# Side-chain swaps in a minibinder for an IDEAL domain-containing protein

The target is an IDEAL domain-containing protein from Bacillaceae.

Target sequence: MALQVGDWVYCVNVHQHTFGWLGFIEWIRPPECSVIFVRTRSNQPTRQERRMLLRYLEPAGIEGDWTSSELDVLINLALDTRDEEWFRDLIRRKGSDWVGNAL

Starting binder: SSLYERLMRFVKRAEGLSDGEFSEFLQNLKALYLVLPVPDLKEVVVKAFEAAARQYPQRREKVEKVMRELPPISQ

Predicted complex (target, then binder):
């Protein structure tokens, strides 16, 4: 499974100081990437950027479907920034049929 | 796409905003921070604030003021 920017990952290389840490990918330049780590292996908060090889990482699967409240805020952000593409995607995700309740 | 990618795109597109529109954008970032239940996801929003401060240096003080209003991320 190919990793992408923004994916949540664990570092799985036992020789790395960051072994067992959780973070998300900031950028990818194969075979390397940069990870912003937010949680240590002992579950302590952190904020550290580390460059490492993509093969040191495995997906964590931390992001799920967003709630209606979260989507409402993201929709406002898309409107603020005039991001029509994301606005349409967010509206579709919310399941709003803005004309459907009249039928 | 990930929350991180969406927020970075919003930050980039904020370039054309007026001062009032930029203030509204920051308040919506704050609202997102507050509504997200998972502490680790709040760190993504913090990165978005930091990116905004770095990308728009003339508005850095405004960004940092809103960042100081954020409650600490729960442990």
């Amino acid at each position: 499974m190919a990793l992408q920017v923004g994916d949540w990952v664990y570092c799985v290389n036992v020789h790395q100081h960051t072994f067992g840490w959780l973070g998300f990918i900031e950028w990818i330049r194969p075979p390397e990437c940069s990870v912003i780590f937010v949680r240590t292996r002992s579950n302590q908060p952190t904020r550290q950027e580390r460059r490492m090889l993509l093969r040191y990482l495995e997906p964590a699967g931390i992001e799920g479907d967003w709630t209606s409240s979260e989507l409402d805020v993201l929709i406002n952000l898309a409107l603020d920034t005039r991001d029509e593409e994301w606005f349409r995607d967010l509206i579709r995700r919310k399941g709003s049929d803005w004309v459907g309740n009249a039928l | 796409s990930s929350l991180y990618e969406r927020l970075m795109r919003f930050v980039k597109r904020a370039e054309g905003l007026s001062d009032g529109e930029f203030s509204e954008f920051l308040q919506n970032l704050k609202a997102l921070y507050l509504v997200l239940p998972v502490p680790d996801l709040k760190e993504v929003v913090v990165k978005a604030f930091e990116a905004a401060a770095r990308q728009y240096p003339q508005r850095r003080e405004k960004v940092e003021k809103v960042m100081r209003e954020l409650p600490p991320i729960s442990q």

All effects on binding are estimated from modelled structures, and none has been tested experimentally.

## Helix 3 and the target's strands

E43Q+K47V is predicted to be beneficial relative to the starting binder. Binder Lys47 lies against target Phe24 and Ile36, with its positive charge near target Arg47. Valine keeps the hydrophobic contacts without that charge. Binder Gln43 stays against target Val38 but gives up glutamate's salt bridge to target Arg47. Relief of repulsion may outweigh that loss, though the swaps are not tested separately. This mutant becomes the reference, the design that subsequent mutants are built on and compared with.

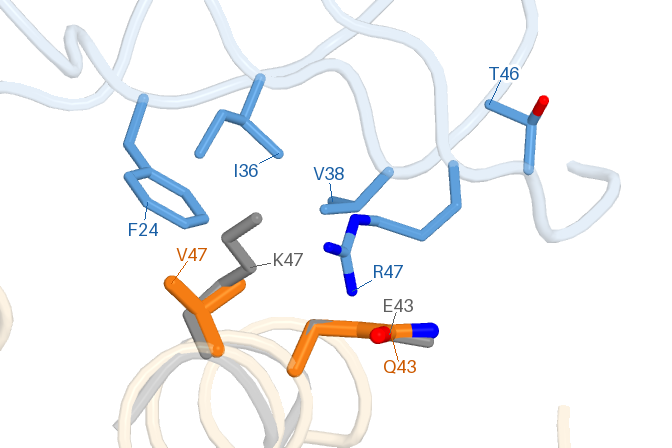
E43Q+K47V near target Phe24, Ile36, Val38 and Arg47, with old side chains gray, new ones orange and target residues blue. Throughout, dashed lines are the polar contacts of just the one model drawn; the text counts only contacts that most of the models share.

With D40F+Q43T, the modelled interface deteriorates sharply. Binder Asp40 rests against target Trp8 and Val38 and forms a salt bridge with Arg39. Phenylalanine loses Arg39 while reaching target Leu22 and Ile62, and binder Thr43 still touches target Val38. Binder Val47 also loses target Phe24, so the bulky ring may disturb how helix 3 sits. Neither swap is kept.

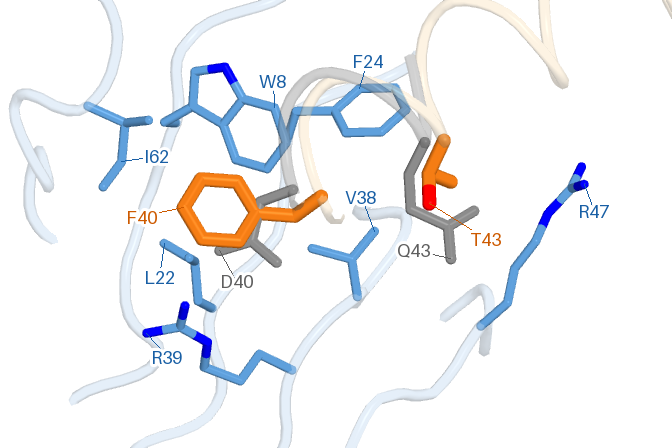
D40F+Q43T among target Trp8, Leu22, Val38, Arg39 and Ile62.

## Around target Asp80

E21M+F25I is predicted to be neutral, so the reference stands. On binder helix 2, Met21 gives up a salt bridge to target Arg82, and Ile25 loses phenylalanine's contacts with target Leu77 and Thr81. Both now touch target Asp80. New salt bridges from binder Arg6 to target Asp83 and Glu85 may compensate.

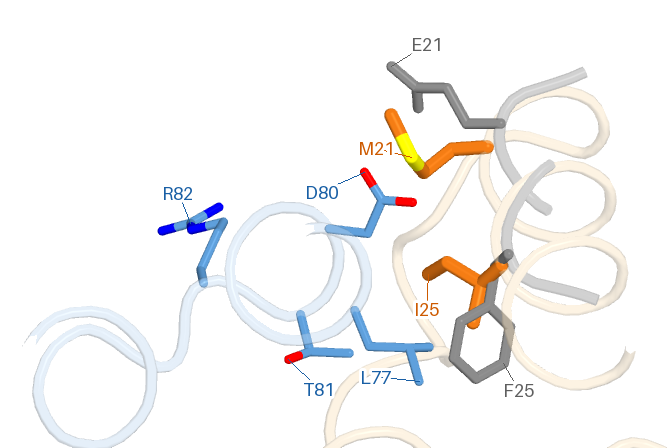
E21M+F25I beside target Leu77, Asp80, Thr81 and Arg82.

R9Y+N28H leaves the prediction essentially unchanged and is not adopted. Tyr9 on binder helix 1 still touches target Asp83 but cannot make arginine's salt bridges to Asp83 and Glu85. Binder His28 preserves asparagine's contact with target Leu77 and hydrogen bond to Asp80, and also reaches Asn76. Histidine appears to be a workable substitute for the amide.

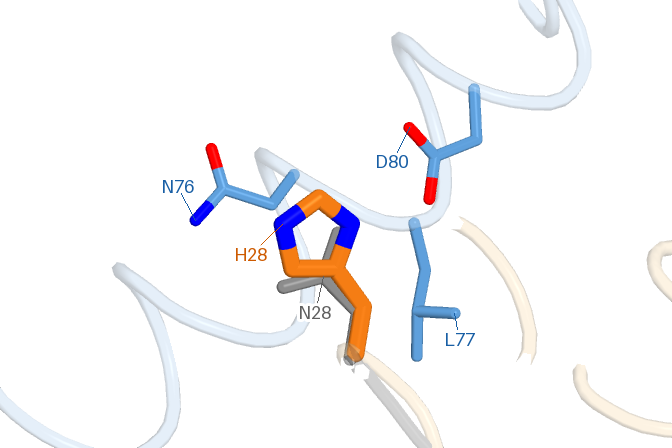
N28H with target Asn76, Leu77 and Asp80.

## Along target Trp8 and the Ile62 to Trp66 loop

V35I+D40R is predicted to be strongly deleterious. Ile35 on binder helix 2 keeps target Ser69 and trades Glu70 for Val73. Binder Arg40 leaves target Val38 and Arg39 and hydrogen-bonds to the backbone of target Ile62. A long, positive side chain plausibly fits poorly beside the target's arginine, although the isoleucine may contribute. Both swaps are dropped.

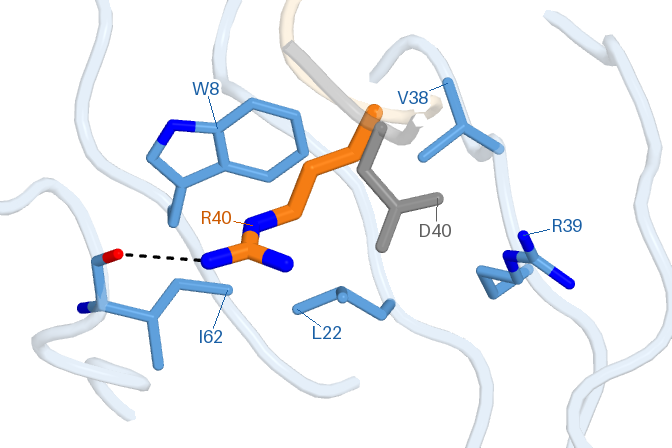
D40R near target Trp8, Val38, Arg39 and Ile62.

The modelled interface deteriorates markedly with L3G+L36K, which is set aside. Leu3 on binder helix 1 leans on target Trp66 and makes a backbone hydrogen bond to Glu63, whereas glycine has no lasting contact. In the binder loop after helix 2, Lys36 keeps leucine's contacts with target Trp66 and Glu70, adding a salt bridge to Glu70 and a hydrogen bond to the Asp65 backbone. However, the binder shifts, and its Tyr4 loses target Val5 and Glu26. The new polar bonds apparently cannot make up for an unseated helix 1.

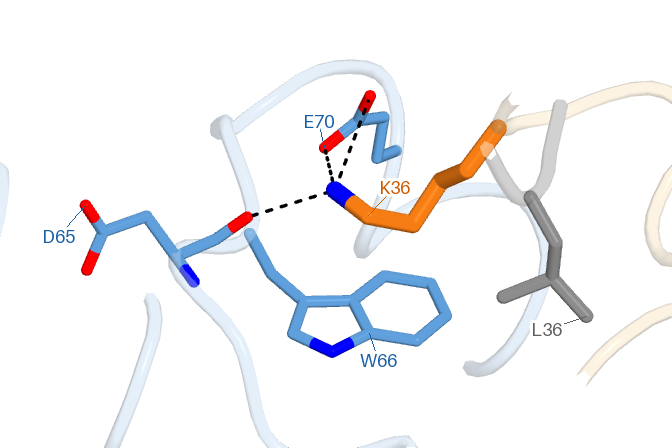
L36K with target Asp65, Trp66 and Glu70, the old binder superimposed on the new pose.

For L3F+E50M the predicted effect is neutral, and the reference stays. Binder Phe3 still meets target Trp66, though the bond to Glu63 is lost. On binder helix 3, Met50 replaces a salt bridge to target Arg47 with simple packing. Binder Gln43 gains hydrogen bonds to that arginine and the target Thr46 backbone, perhaps balancing the losses.

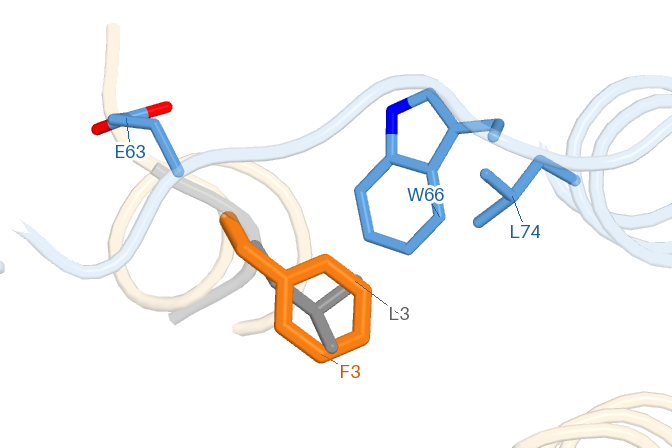
L3F beside target Glu63, Trp66 and Leu74.

D40W+E50Q is predicted to be severely deleterious and is discarded. The swaps remove the binder charges that pair with target Arg39 and Arg47. The mutant cannot be placed reliably on the target, so its new contacts are unknown. Still, tryptophan joins phenylalanine and arginine in suggesting that large side chains suit binder position 40 poorly.

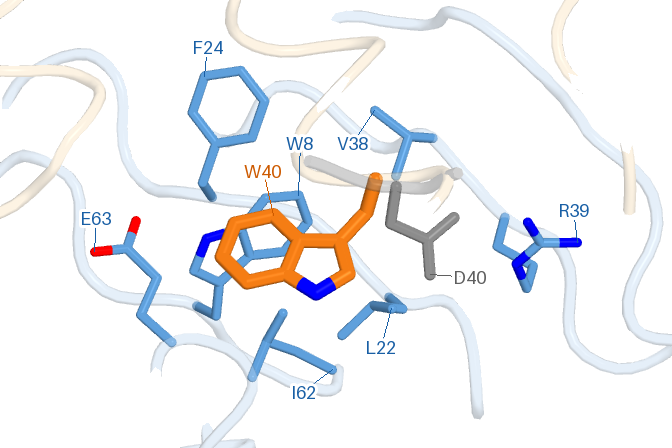
D40W superimposed on the reference pose, near target Trp8, Val38 and Arg39.

L3Y+L7A also makes the modelled interface deteriorate greatly, and neither swap survives. In the reference, binder Leu3 contacts target Trp66, while binder Leu7 only grazes target Leu77. No dependable binding arrangement emerges for the mutant, so contacts cannot explain the result. Since phenylalanine is tolerated at position 3, either tyrosine's hydroxyl or lost packing within the binder at position 7 could be responsible.

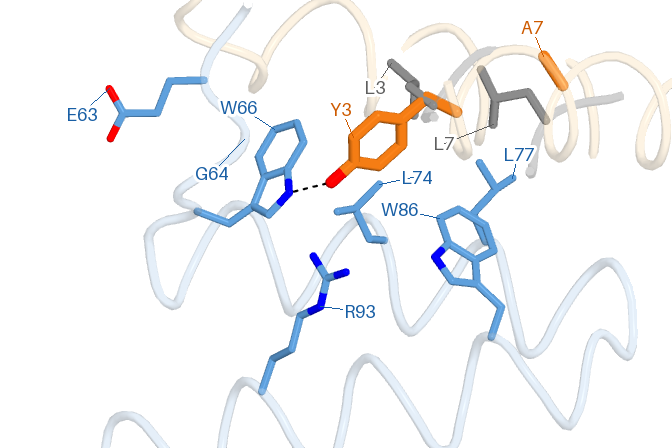
L3Y+L7A with target Glu63, Trp66, Leu74, Leu77 and Trp86.

## The start of helix 1 and target Val5

Y4F+R6P is predicted to be deleterious, leaving the reference in place. Binder Phe4 retains tyrosine's contacts with target Val5, Gly6, Phe24 and Glu26, and binder Pro6 still touches target Trp86. The binder's N-terminus rearranges, however: its Ser1 takes over target Gly6 from Ser2, and its Leu3 loses the bond to target Glu63. Proline lacks a backbone NH and may distort this helical turn, though the missing tyrosine hydroxyl could also matter.

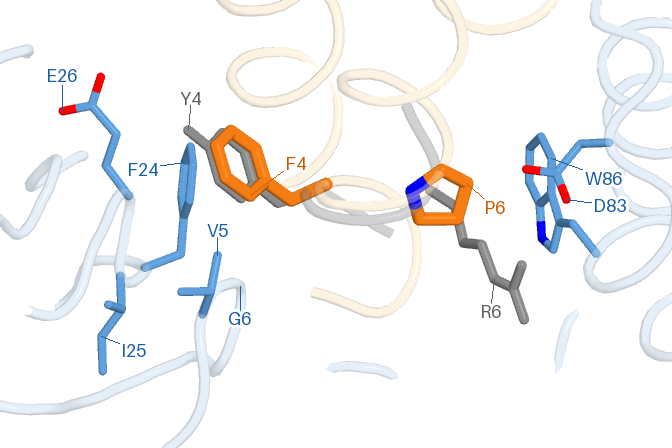
Y4F+R6P near target Val5, Gly6, Phe24, Glu26 and Trp86.

The modelled interface deteriorates with Y4V+E24Y, so it is not kept. Binder Val4 reaches target Gly6 and Phe24 but no longer Val5 or Glu26. On binder helix 2, Tyr24 removes a negative charge beside target Asp80 and hardly contacts it. That ought to ease repulsion, making the loss of the broad ring at position 4 the likelier cause.

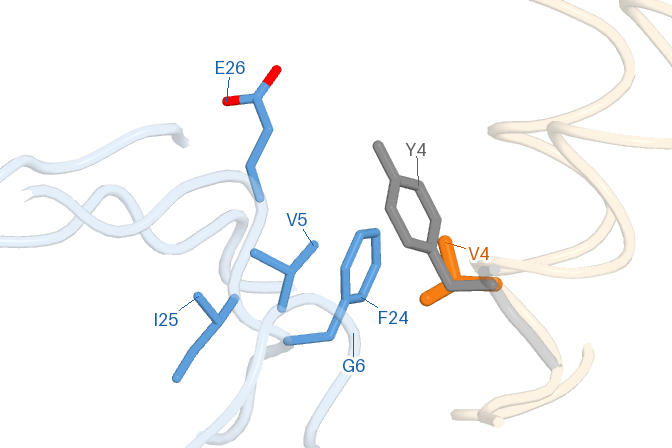
Y4V with target Val5, Gly6, Phe24 and Glu26.

With E5Q+E24T the modelled interface improves, and this mutant becomes the reference. Binder Gln5 keeps glutamate's contact with target Val5 and adds a hydrogen bond to its backbone. Binder Thr24 only brushes target Asp80, where glutamate puts like charges close together. Reduced repulsion is a reasonable explanation, but either swap could supply the gain.

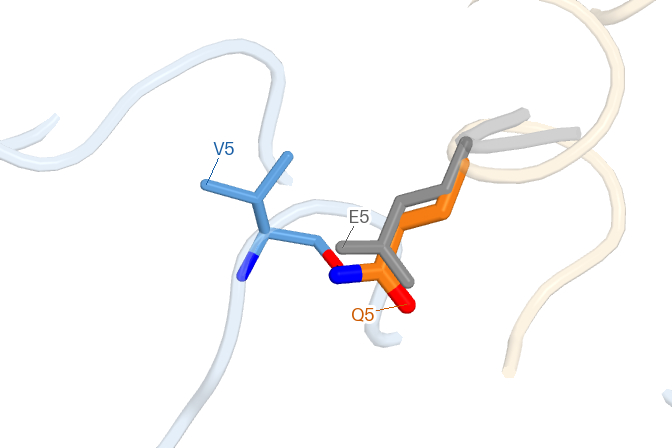
E5Q beside target Val5.

## The helical faces and the binder's tail

F10W+D40E is predicted to be neutral and is not carried forward. Trp10 on binder helix 1 keeps target Leu77, Thr81 and Trp86, loses Ala78 and Asp83, and hydrogen-bonds to the Leu77 backbone. Binder Glu40 preserves aspartate's contacts, including the salt bridge to target Arg39, and extends to Leu22. A slightly longer acid seems to fit here.

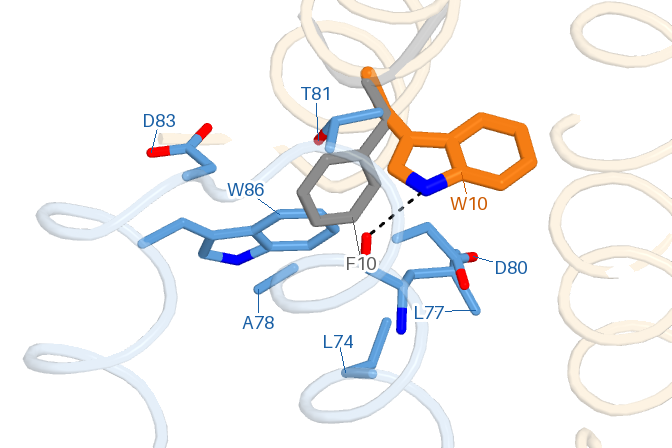
F10W among target Leu77, Ala78, Thr81, Asp83 and Trp86.

A31L+Q75I makes little predicted difference, so the reference holds. Leu31 on binder helix 2 touches target Val73 just as alanine does, and the binder's C-terminal Ile75 meets target Pro45 as glutamine does. Neither more hydrophobic side chain finds a new partner, which may be why nothing is gained.

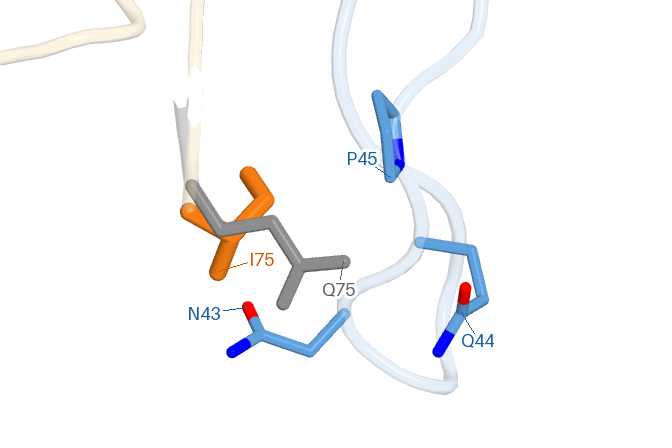
Q75I near target Asn43, Gln44 and Pro45.

Y4K+L41D is predicted to be highly deleterious and is rejected. In the reference, binder Tyr4 covers the target patch around Phe24, and Leu41 on binder helix 3 sits against target Trp8 and Glu63. The mutant's placement is too uncertain to assign contacts. Burying charges against aromatic residues is probably costly, and the aspartate may also repel target Glu63.

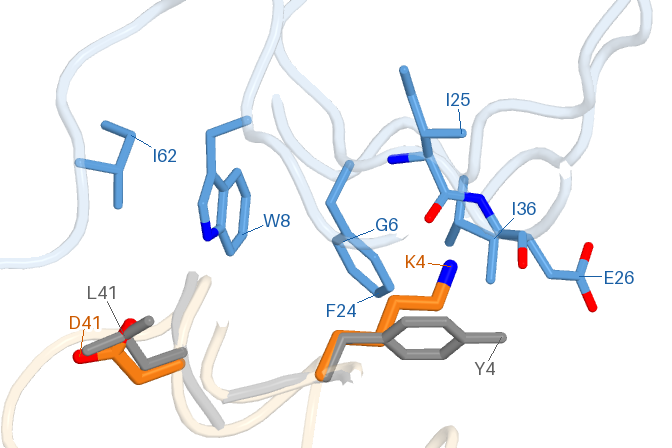
Y4K+L41D superimposed on the reference pose, with target Trp8, Phe24, Glu26 and Ile62.

Q5G+F10A is predicted to be beneficial, and both swaps enter the reference. Binder Gly5 loses glutamine's hold on target Val5. Binder Ala10 keeps only target Thr81, giving up Leu77, Ala78, Asp83 and Trp86. Meanwhile, binder Ser2 gains a hydrogen bond to the target Val5 backbone, and binder Arg6 forms a salt bridge with target Glu85. Smaller side chains may let helix 1 settle differently, but the contacts do not fully explain the improvement.

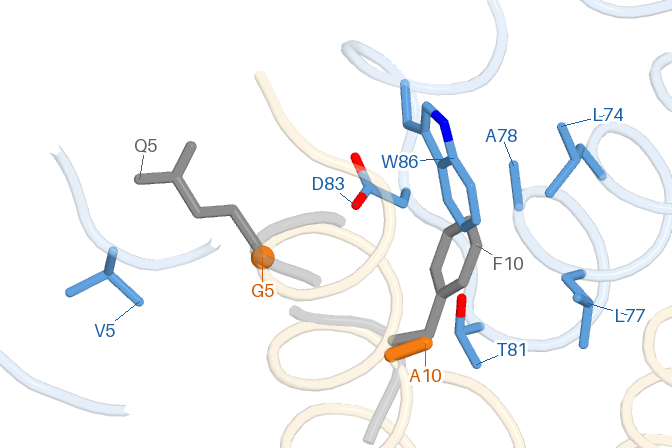
Q5G+F10A with target Val5, Leu77, Thr81 and Trp86.

## Charged patches at target Arg39 and Asp83

The prediction for V35L+D40Q is neutral, and the reference is retained. Binder Leu35 keeps valine's contacts with target Ser69 and Glu70. Binder Gln40 lies against target Trp8, Val38 and Arg39 without a salt bridge. The negative charge therefore looks dispensable, provided a modest polar side chain stays beside that arginine.

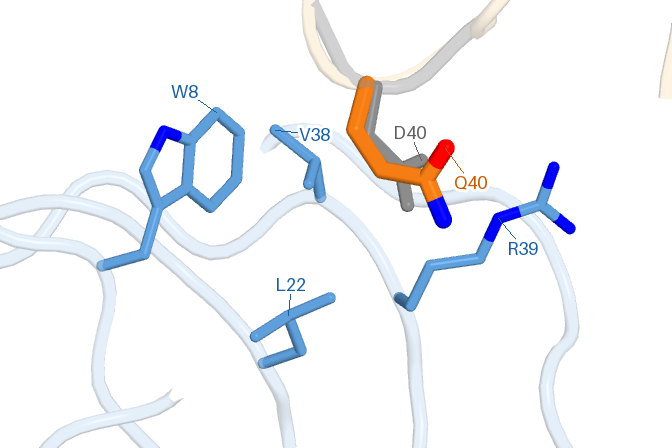
D40Q beside target Trp8, Leu22, Val38 and Arg39.

R9S+R13Y is likewise predicted to be neutral and is not kept. On binder helix 1, Ser9 loses the salt bridges to target Asp83 and Glu85. Binder Tyr13 still touches target Asp83 but lacks arginine's hydrogen bonds to the Thr81 and Arg82 backbone. These polar interactions may add little because water competes for the same groups.

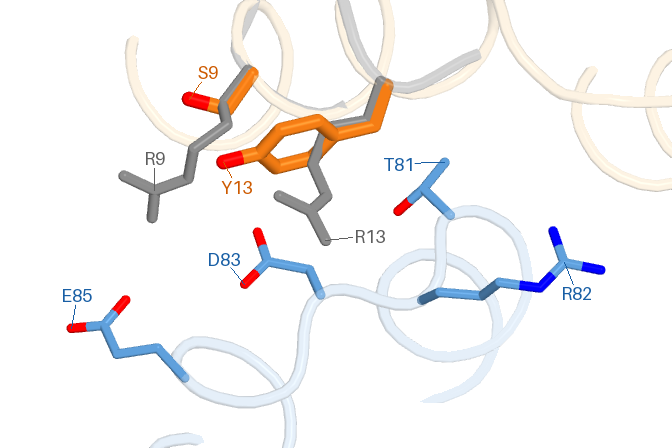
R9S+R13Y near target Thr81, Arg82, Asp83 and Glu85.

## The whole interface

The best design overall carries E5G+F10A+E24T+E43Q+K47V. Its interface is confidently modelled and is predicted to be much better than that of the starting binder.

Its sequence: SSLYGRLMRAVKRAEGLSDGEFSTFLQNLKALYLVLPVPDLKQVVVVAFEAAARQYPQRREKVEKVMRELPPISQ

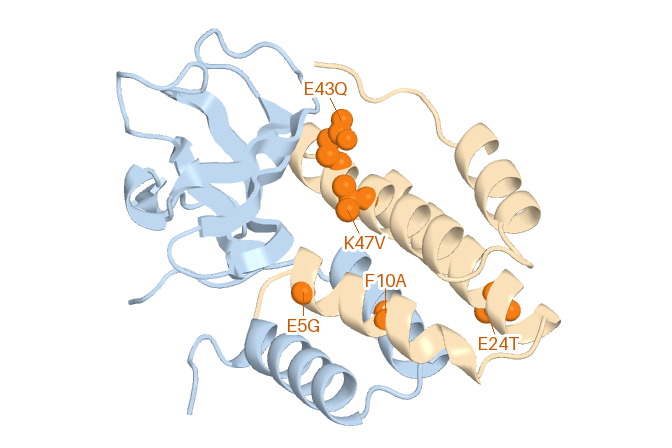
The final complex, with the target pale blue, the binder pale orange and side chains that differ from the start as orange spheres.

Because the swaps come in pairs, preferences at single positions are inferences. The predictions favor a binder anchored by hydrophobic side chains: leucine or phenylalanine at position 3 against target Trp66, tyrosine at 4 across target Val5 and Phe24, leucine at 41 against target Trp8, and valine at 47 against target Phe24 and Ile36. Binder Leu29, Leu32 and Val44 also cover hydrophobic target surface, but are never varied.

Binder position 40 appears to need a modest polar residue, such as aspartate, glutamate or glutamine, beside target Arg39. Small residues at 5 and 10 are favored together, while the arginines at 9 and 13 look replaceable.

The predictions argue against bulky or positive residues at binder position 40, charges at 4 and 41, shrinking the side chains at 3 and 4, and proline at 6. They also favor avoiding like charges next to target Arg47 and Asp80.